Mutating a minibinder against a DUF2179 domain

The target is a DUF2179 domain-containing protein from Bacillota.

Target sequence: MLDKMHFQNINMTAMIFTKNKEIQKVIMKEMGRGVTYWKGAGAYTNTDTYILLTVINKYEEDQIRRIVEAQDPHAFVILSEGMRVSGNFERRL

Starting minibinder, the first template: MELSEERLEELAEEAAEIIVDFYREHGIRFRKIVVEYGENGQIFIYMYPADDSGPDPSLDDLLELERELARALVELLQRYLAEQ

Folding the sequences together gives this model.
């Protein structure tokens, strides 16, 4: 069974809003997924928020949840299933 | 930073509205949206797109779209934190 079938057909986009940039490193190290990130500064406070974006398969949803819950008690996460990505997004596969 | 349970629910509902409206402007509709809360007040929003007839976006287009959405959501989060 090739993991490619699951990756290409059932992908999730995870967008994580957090003050703890270390979540990026944990995802890369423990899940082997690439992470794109931005820094966002809001008009209402002088604090930065990191926005992490990664593409995972649906079976990795629980792992993302566990990482976030352990690393940031106030994170905000958007998980979008079924938003397909065309092209070659296989940084490790 | 801890929001009351009521404020946390208000934040999640407003975030979902922003997300739905943003994607609808780009031709994407959802059949189901689920909000779950973590043990410490984390918010997890699960989005399930409707079966639309439009083409799938490229990765570059998706990243640009998500960047714009992220900016709007950061402003929302900052507003709720400032209203404490």
């Amino acid at each position: 069974m090739l993991d490619k079938m699951h990756f290409q057909n059932i992908n999730m986009t995870a967008m994580i809003f957090t003050k703890n940039k270390e979540i990026q490193k944990v995802i890369m190290k423990e899940m082997g997924r690439g992470v794109t990130y931005w820094k966002g500064a809001g008009a209402y406070t002088n604090t930065d928020t990191y926005i992490l974006l990664t593409v995972i398969n649906k079976y990795e949803e629980d792992q993302i949840r566990r990482i976030v819950e352990a690393q940031d008690p106030h994170a905000f996460v958007i998980l979008s299933e079924g938003m397909r990505v065309s092209g070659n997004f296989e940084r490790r596969l | 930073m801890e929001l009351s349970e009521e404020r946390l629910e208000e934040l999640a509902e407003e975030a979902a509205e922003i997300i739905v409206d943003f994607y609808r402007e780009h031709g994407i509709r959802f059949r189901k949206i689920v909000v779950e809360y973590g043990e410490n007040g984390q918010i997890f929003i699960y989005m399930y797109p409707a079966d639309d007839s439009g083409p799938d976006p490229s990765l570059d287009d998706l990243l640009e779209l998500e960047r714009e959405l992220a900016r709007a959501l950061v402003e929302l989060l900052q507003r709720y934190l400032a209203e404490q």

All structures and binding effects below come from computation rather than measurement.

1. Problem: The binder's F44, on strand 2, lies against target R65, V68, E69 and V77. On helix 2, its A82 rests on target Y44, which E75 only grazes. Would ordering F44Q+E75H+A82D give a better binder than the template? Solution: No, a far worse one is predicted. The mutant has no reliable binding pose. Losing the ring may contribute, but the mutations cannot be judged separately.

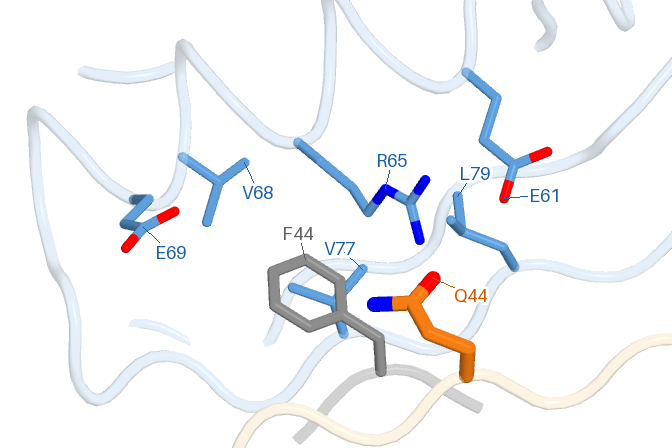
F44Q near target R65, V68, E69 and V77, with the old side chain gray, the new one orange and target residues blue. The close-ups each come from a single predicted structure, whose polar contacts are dashed; a bond that most other predictions lack is treated as absent in the text.

2. Problem: The binder's E36, on strand 1, forms a salt bridge with target R65, which F44 also touches. Is there any binding penalty from E36H+F44R? Solution: Yes, a large predicted penalty. H36 makes no lasting contact, and R44 puts a positive charge beside R65. Trading attraction for repulsion probably hurts, and binder I43 also loses its backbone bond to target A75.

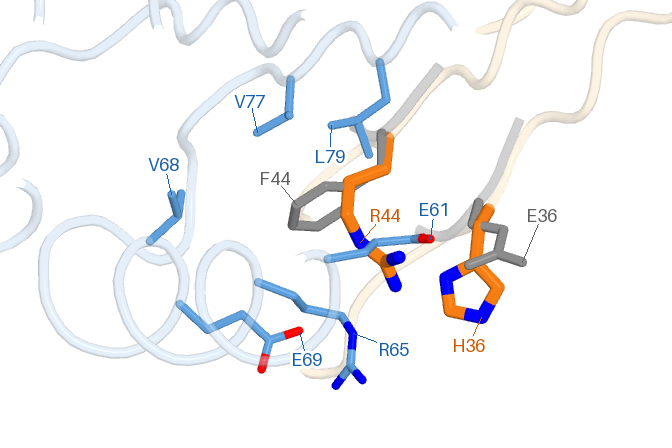
E36H+F44R near target E61, R65 and E69.

3. Problem: The binder's loop residue P57 hydrogen-bonds through its backbone to target S86. Does P57F improve binding, or is it a liability? Solution: It improves predicted binding and becomes the template. F57 keeps the S86 bonds, touches target M83 and pairs with the backbone of target R84. Binder D52 and G54 also bond to R84. Unlike proline, phenylalanine has a backbone NH to donate, which may help secure this loop.

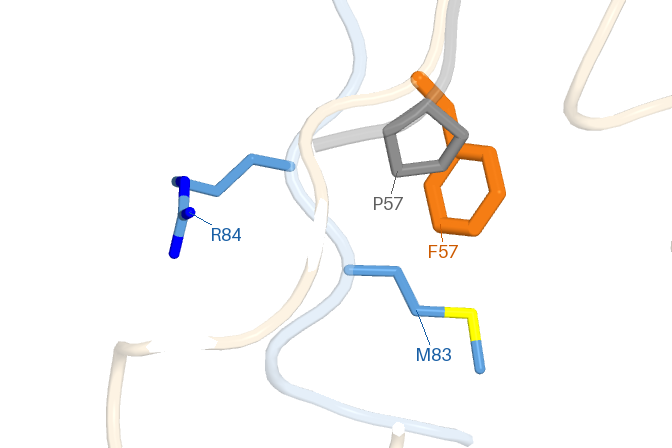
P57F beside target M83 and R84.

4. Problem: The binder's F44 covers target R65, V68, E69 and V77. On helix 2, L73 meets target F17, while Q78 touches G42 and hydrogen-bonds to T45. Would F44Y+L73I+Q78D make a better binder? Solution: Yes, a better one is predicted, and it is the new template. Y44 keeps a ring and hydrogen-bonds to target E69, while I73 reaches F76 as well as F17. D78 bonds to the backbone of target A43, Y44 and T45, as suits a carboxylate facing NH groups. Any of these could explain the gain.

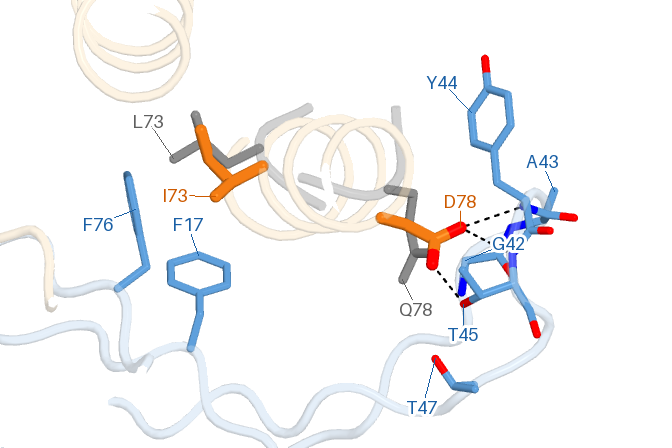
L73I+Q78D with target F17, F76 and the stretch from G42 to T45.

5. Problem: On binder helix 2, I73 and L77 both contact target F17 and F76, while V74 meets F17, T49 and I51. Is there a penalty for I73F+V74R+L77T? Solution: Yes, predicted binding weakens. The pose shifts, F73 and T77 lose steady contact, and R74 only brushes target Y44 and N46. This greasy patch seems poorly suited to the combination of added bulk, charge and polarity.

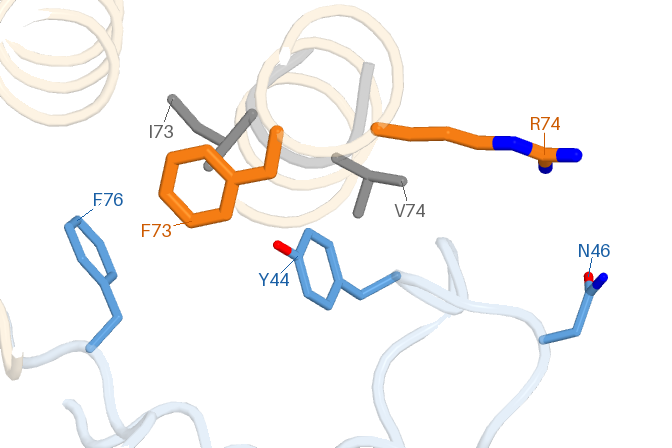
I73F+V74R near target Y44, N46 and F76, with the old binder laid onto the new pose.

6. Problem: The binder's V74 sits against target F17, T49 and I51. Is V74I alone an improvement or a liability? Solution: Neither; it is predicted to be neutral, and the template stays. I74 touches the same residues, suggesting that the site accepts an extra carbon without rewarding it.

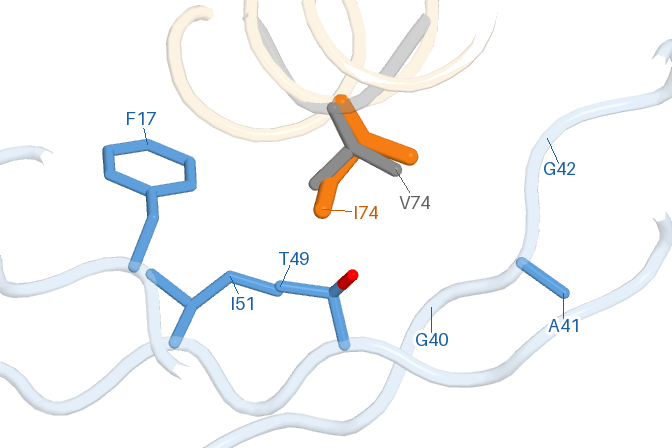
V74I among target F17, T49 and I51.

7. Problem: On binder strand 2, G41 skims target P73, while I43 pairs with the A75 and V77 backbone and touches F76. Loop residue S58 grazes target V85 and S86. Would ordering G41A+I43V+S58R give a better binder? Solution: No, a worse one is predicted. V43 keeps the same partners, and A41 and R58 remain peripheral, so the contacts do not explain the loss.

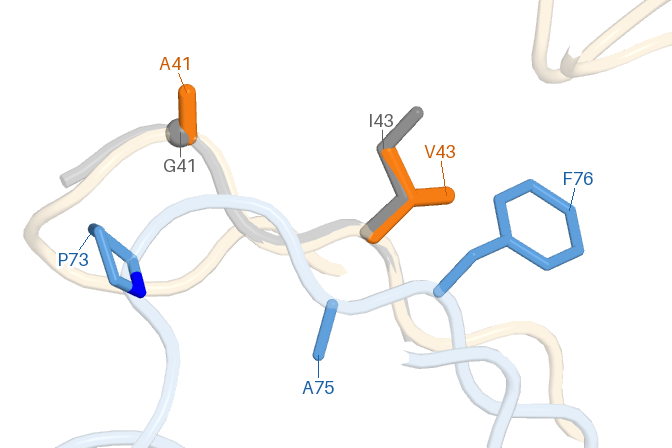
G41A+I43V near target P73, A75 and F76.

8. Problem: The binder's Y23, on helix 1, leans on target M83, and its R67, on helix 2, lies against target W38. Does Y23L+R67L carry a binding penalty? Solution: None is predicted, and no bonus either, so the template stands. L23 loses M83, but binder L62 picks it up. L67 still meets W38, which may need only a hydrocarbon surface rather than a charge.

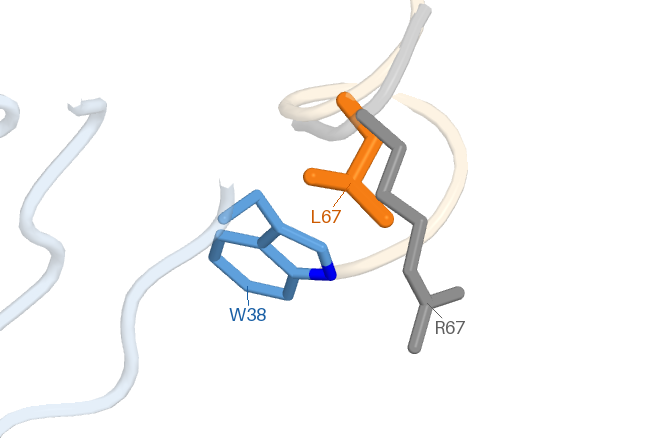
R67L against target W38.

9. Problem: On binder strand 2, I45 touches target F76 and pairs with the V77 and L79 backbone. Its neighbor Y46 hydrogen-bonds to target E61 and R65 and rests on L79. Does I45V+Y46K help or hinder binding? Solution: Neither, in the prediction, and it is not kept. V45 preserves the pairing and packing. K46 forms a salt bridge with E61 but sits near positive R65, so attraction and repulsion may cancel.

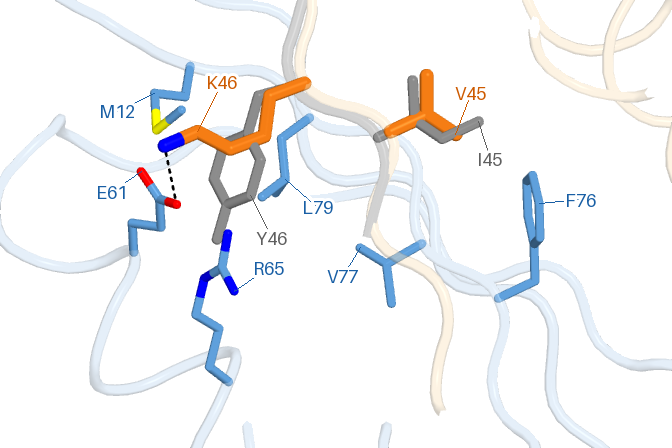
I45V+Y46K with target E61, R65, F76 and L79.

10. Problem: On binder helix 2, L59 contacts target F89 and R67 contacts target W38. Would L59Y+R67W be a better binder to order? Solution: No, an equivalent one is predicted, and the template is unchanged. Y59 keeps F89, adds target V55 and V85, and hydrogen-bonds to T36 and the S86 backbone. W67 stays on W38. Extra contacts need not bring a predicted gain.

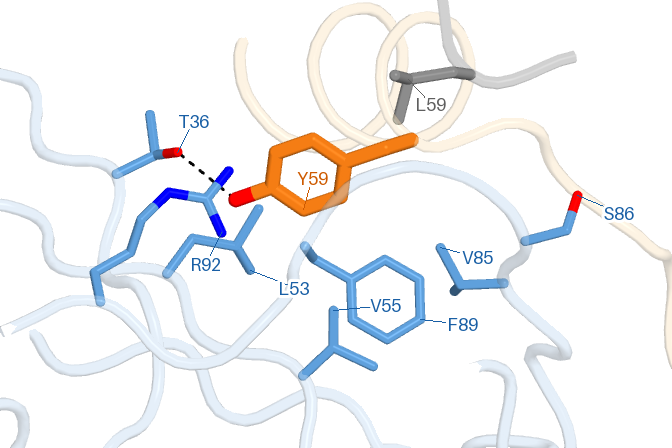
L59Y among target T36, V55, V85 and F89.

11. Problem: In the binder's loops, F30 has no lasting contact with the target, and N40 touches target P73. Is there any penalty from F30Y+N40S? Solution: None; it is a predicted bonus, and this mutant becomes the template. Y30 hydrogen-bonds to the backbone of target E81, S40 stays on P73, and binder E39 gains a backbone bond to target E69. The added tyrosine hydroxyl or a resettled loop around S40 could be responsible.

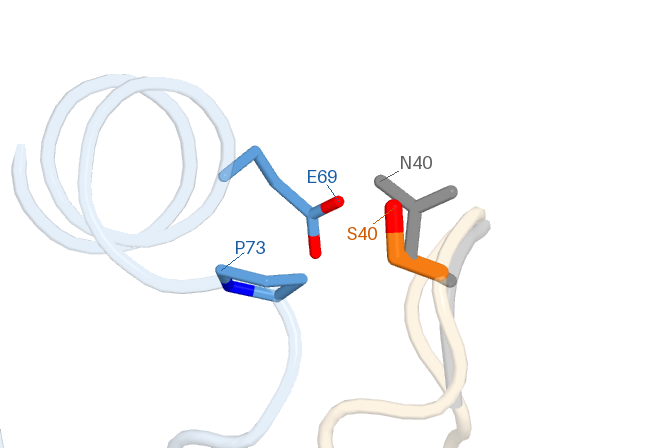
N40S near target E69 and P73.

12. Problem: The binder's M47, on strand 2, pairs with the backbone of target L79 and E81 and touches S80. Does M47F improve binding, or is it a liability? Solution: Neither; predicted binding is about the same, and M47 stays. F47 keeps those contacts and reaches target M83, but binder Y30 and D52 lose their bonds to target E81 and R84. The changes may offset each other.

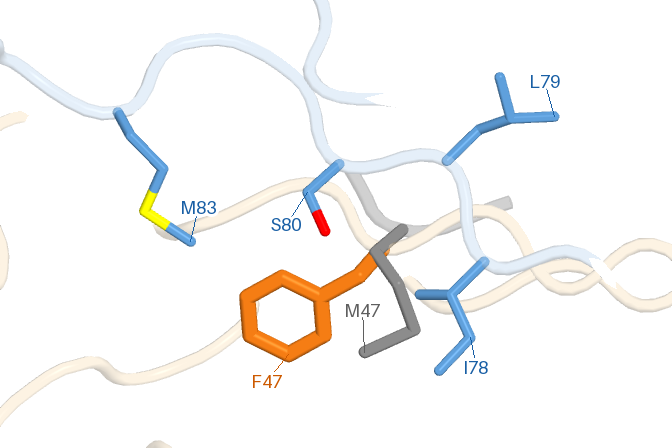
M47F beside target L79, S80 and M83.

13. Problem: The binder's Y46 hydrogen-bonds to target E61 and R65 while lying on L79. Would ordering Y46W give a better binder? Solution: No, a worse one is predicted. W46 touches all of them and target M12, but makes neither hydrogen bond, and binder D60 loses a salt bridge to target R92. Since the mutant with lysine here holds level, a polar partner for E61 may matter more than ring size.

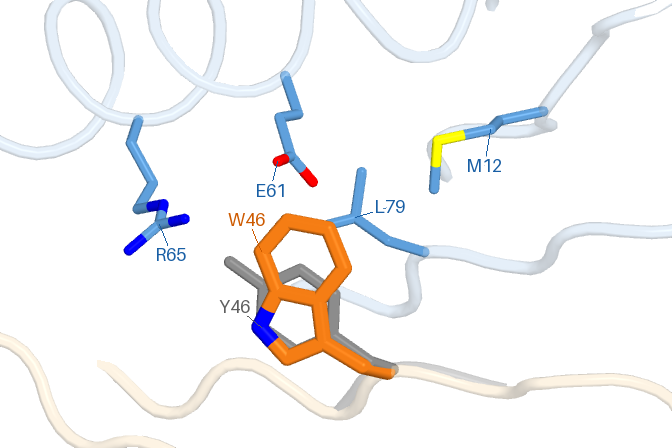
Y46W among target M12, E61, R65 and L79.

14. Problem: The binder's E2, in its N-terminal loop, hardly reaches target H74. Does E2H cost any binding? Solution: No cost is predicted, and no bonus either, so E2 stays. H2 settles against H74, while binder L59 and D60 lose target R92. A contact on a probably flexible tail may be worth little.

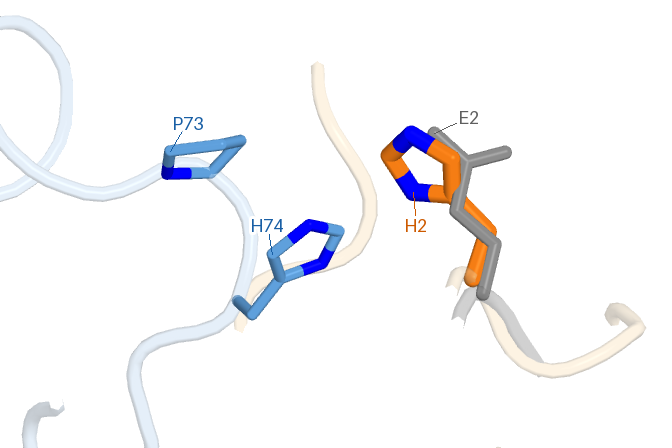
E2H beside target P73 and H74.

15. Problem: The binder's M47 pairs with target L79 and E81, its F57 bonds to the R84 and S86 backbone, and its A70, on helix 2, meets F17, W38 and I51. Is M47K+F57Q+A70K an improvement or a liability? Solution: It is a predicted liability. K47 keeps the pairing and hydrogen-bonds to target S80, but Q57 loses steady contact, and K70 exchanges F17 for M15. The released loop and the charges placed near hydrophobic residues are both plausible causes.

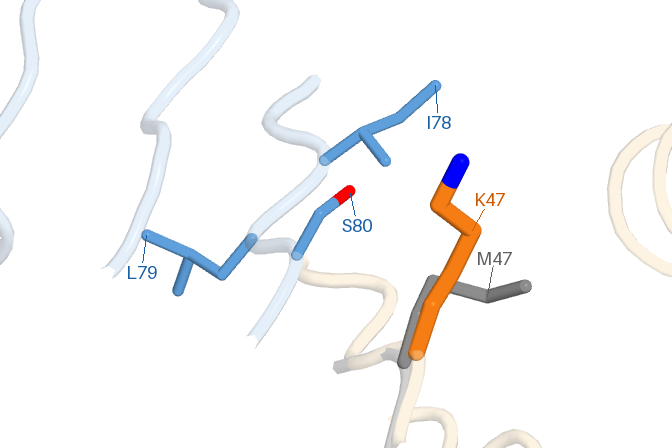
M47K beside target I78, L79 and S80.

16. Problem: Along binder helix 2, L59 touches target V85, F89 and R92, L69 grazes M15 and I78, and L77 contacts F17 and F76. Would L59F+L69F+L77A make a better binder? Solution: No, a far worse one is predicted. F69 packs against M15 and I78, but F59 keeps only F89 and A77 loses its partners. Shortening L77 is a suspect, since the L77T-containing mutant also suffers, though neither isolates it.

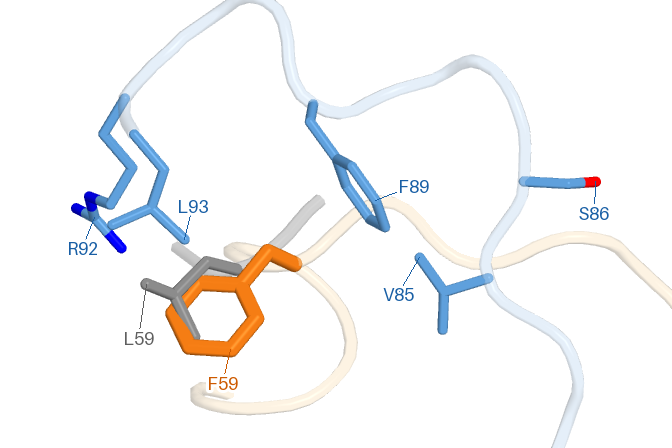
L59F near target V85, F89 and R92.

17. Problem: The binder's E36 forms a salt bridge with target R65, its loop residue E39 bonds through its backbone to E69, and its D78 hydrogen-bonds to A43, Y44 and T45. Is there any penalty from E36F+E39D+D78P? Solution: Yes, a large predicted penalty. F36 loses contact, D39 sits near the like charge of target E69, and P78 merely touches target Y44. Proline cannot replace the carboxylate's bonds and may distort helix 2, though all three mutations could contribute.

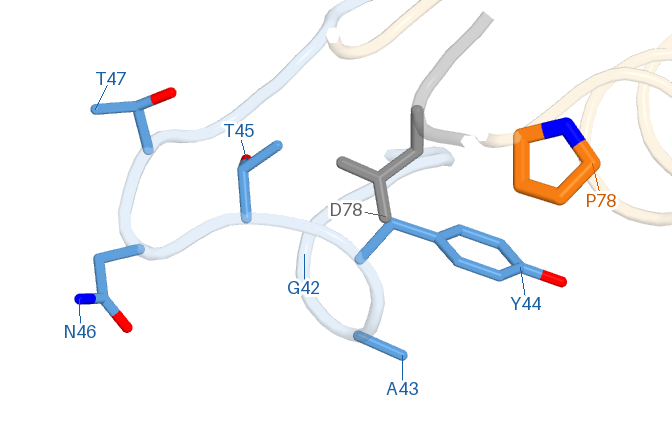
D78P beside target A43, Y44 and T45.

The best design is mutant 11, which carries F30Y+N40S+F44Y+P57F+L73I+Q78D. It has a confidently modelled interface and is predicted to bind far better than the start.

Final sequence: MELSEERLEELAEEAAEIIVDFYREHGIRYRKIVVEYGESGQIYIYMYPADDSGPDFSLDDLLELERELARAIVELLDRYLAEQ

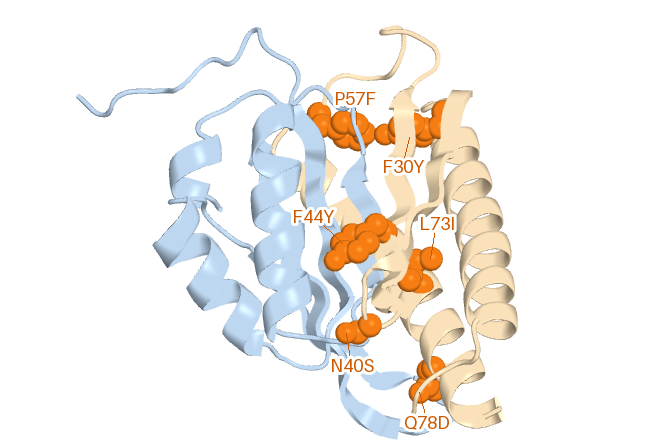
The final complex, with the target pale blue, the binder pale orange and side chains that differ from the start as orange spheres.

The predictions favor a binder that pairs its strand residues 43, 45 and 47 with the target backbone from A75 to E81, and holds target R84 and S86 through the loop around F57. Near the target's charged E61, R65 and E69, they favor tyrosines at binder 44 and 46, which combine packing with hydrogen bonds, and an acid at 36.

On helix 2, they favor a small side chain at 70 and aliphatic ones at 73, 74 and 77, facing target F17, I51 and F76. Aspartate at 78 suits the target backbone from A43 to T45. Binder positions 2, 23, 59 and 67 appear more forgiving.

The predictions disfavor tryptophan at binder 46. With less certainty, because these mutations come in groups, they also disfavor losing the ring at 44 or the acid at 36, shortening L77, putting charges on the hydrophobic patch, and placing proline at 78.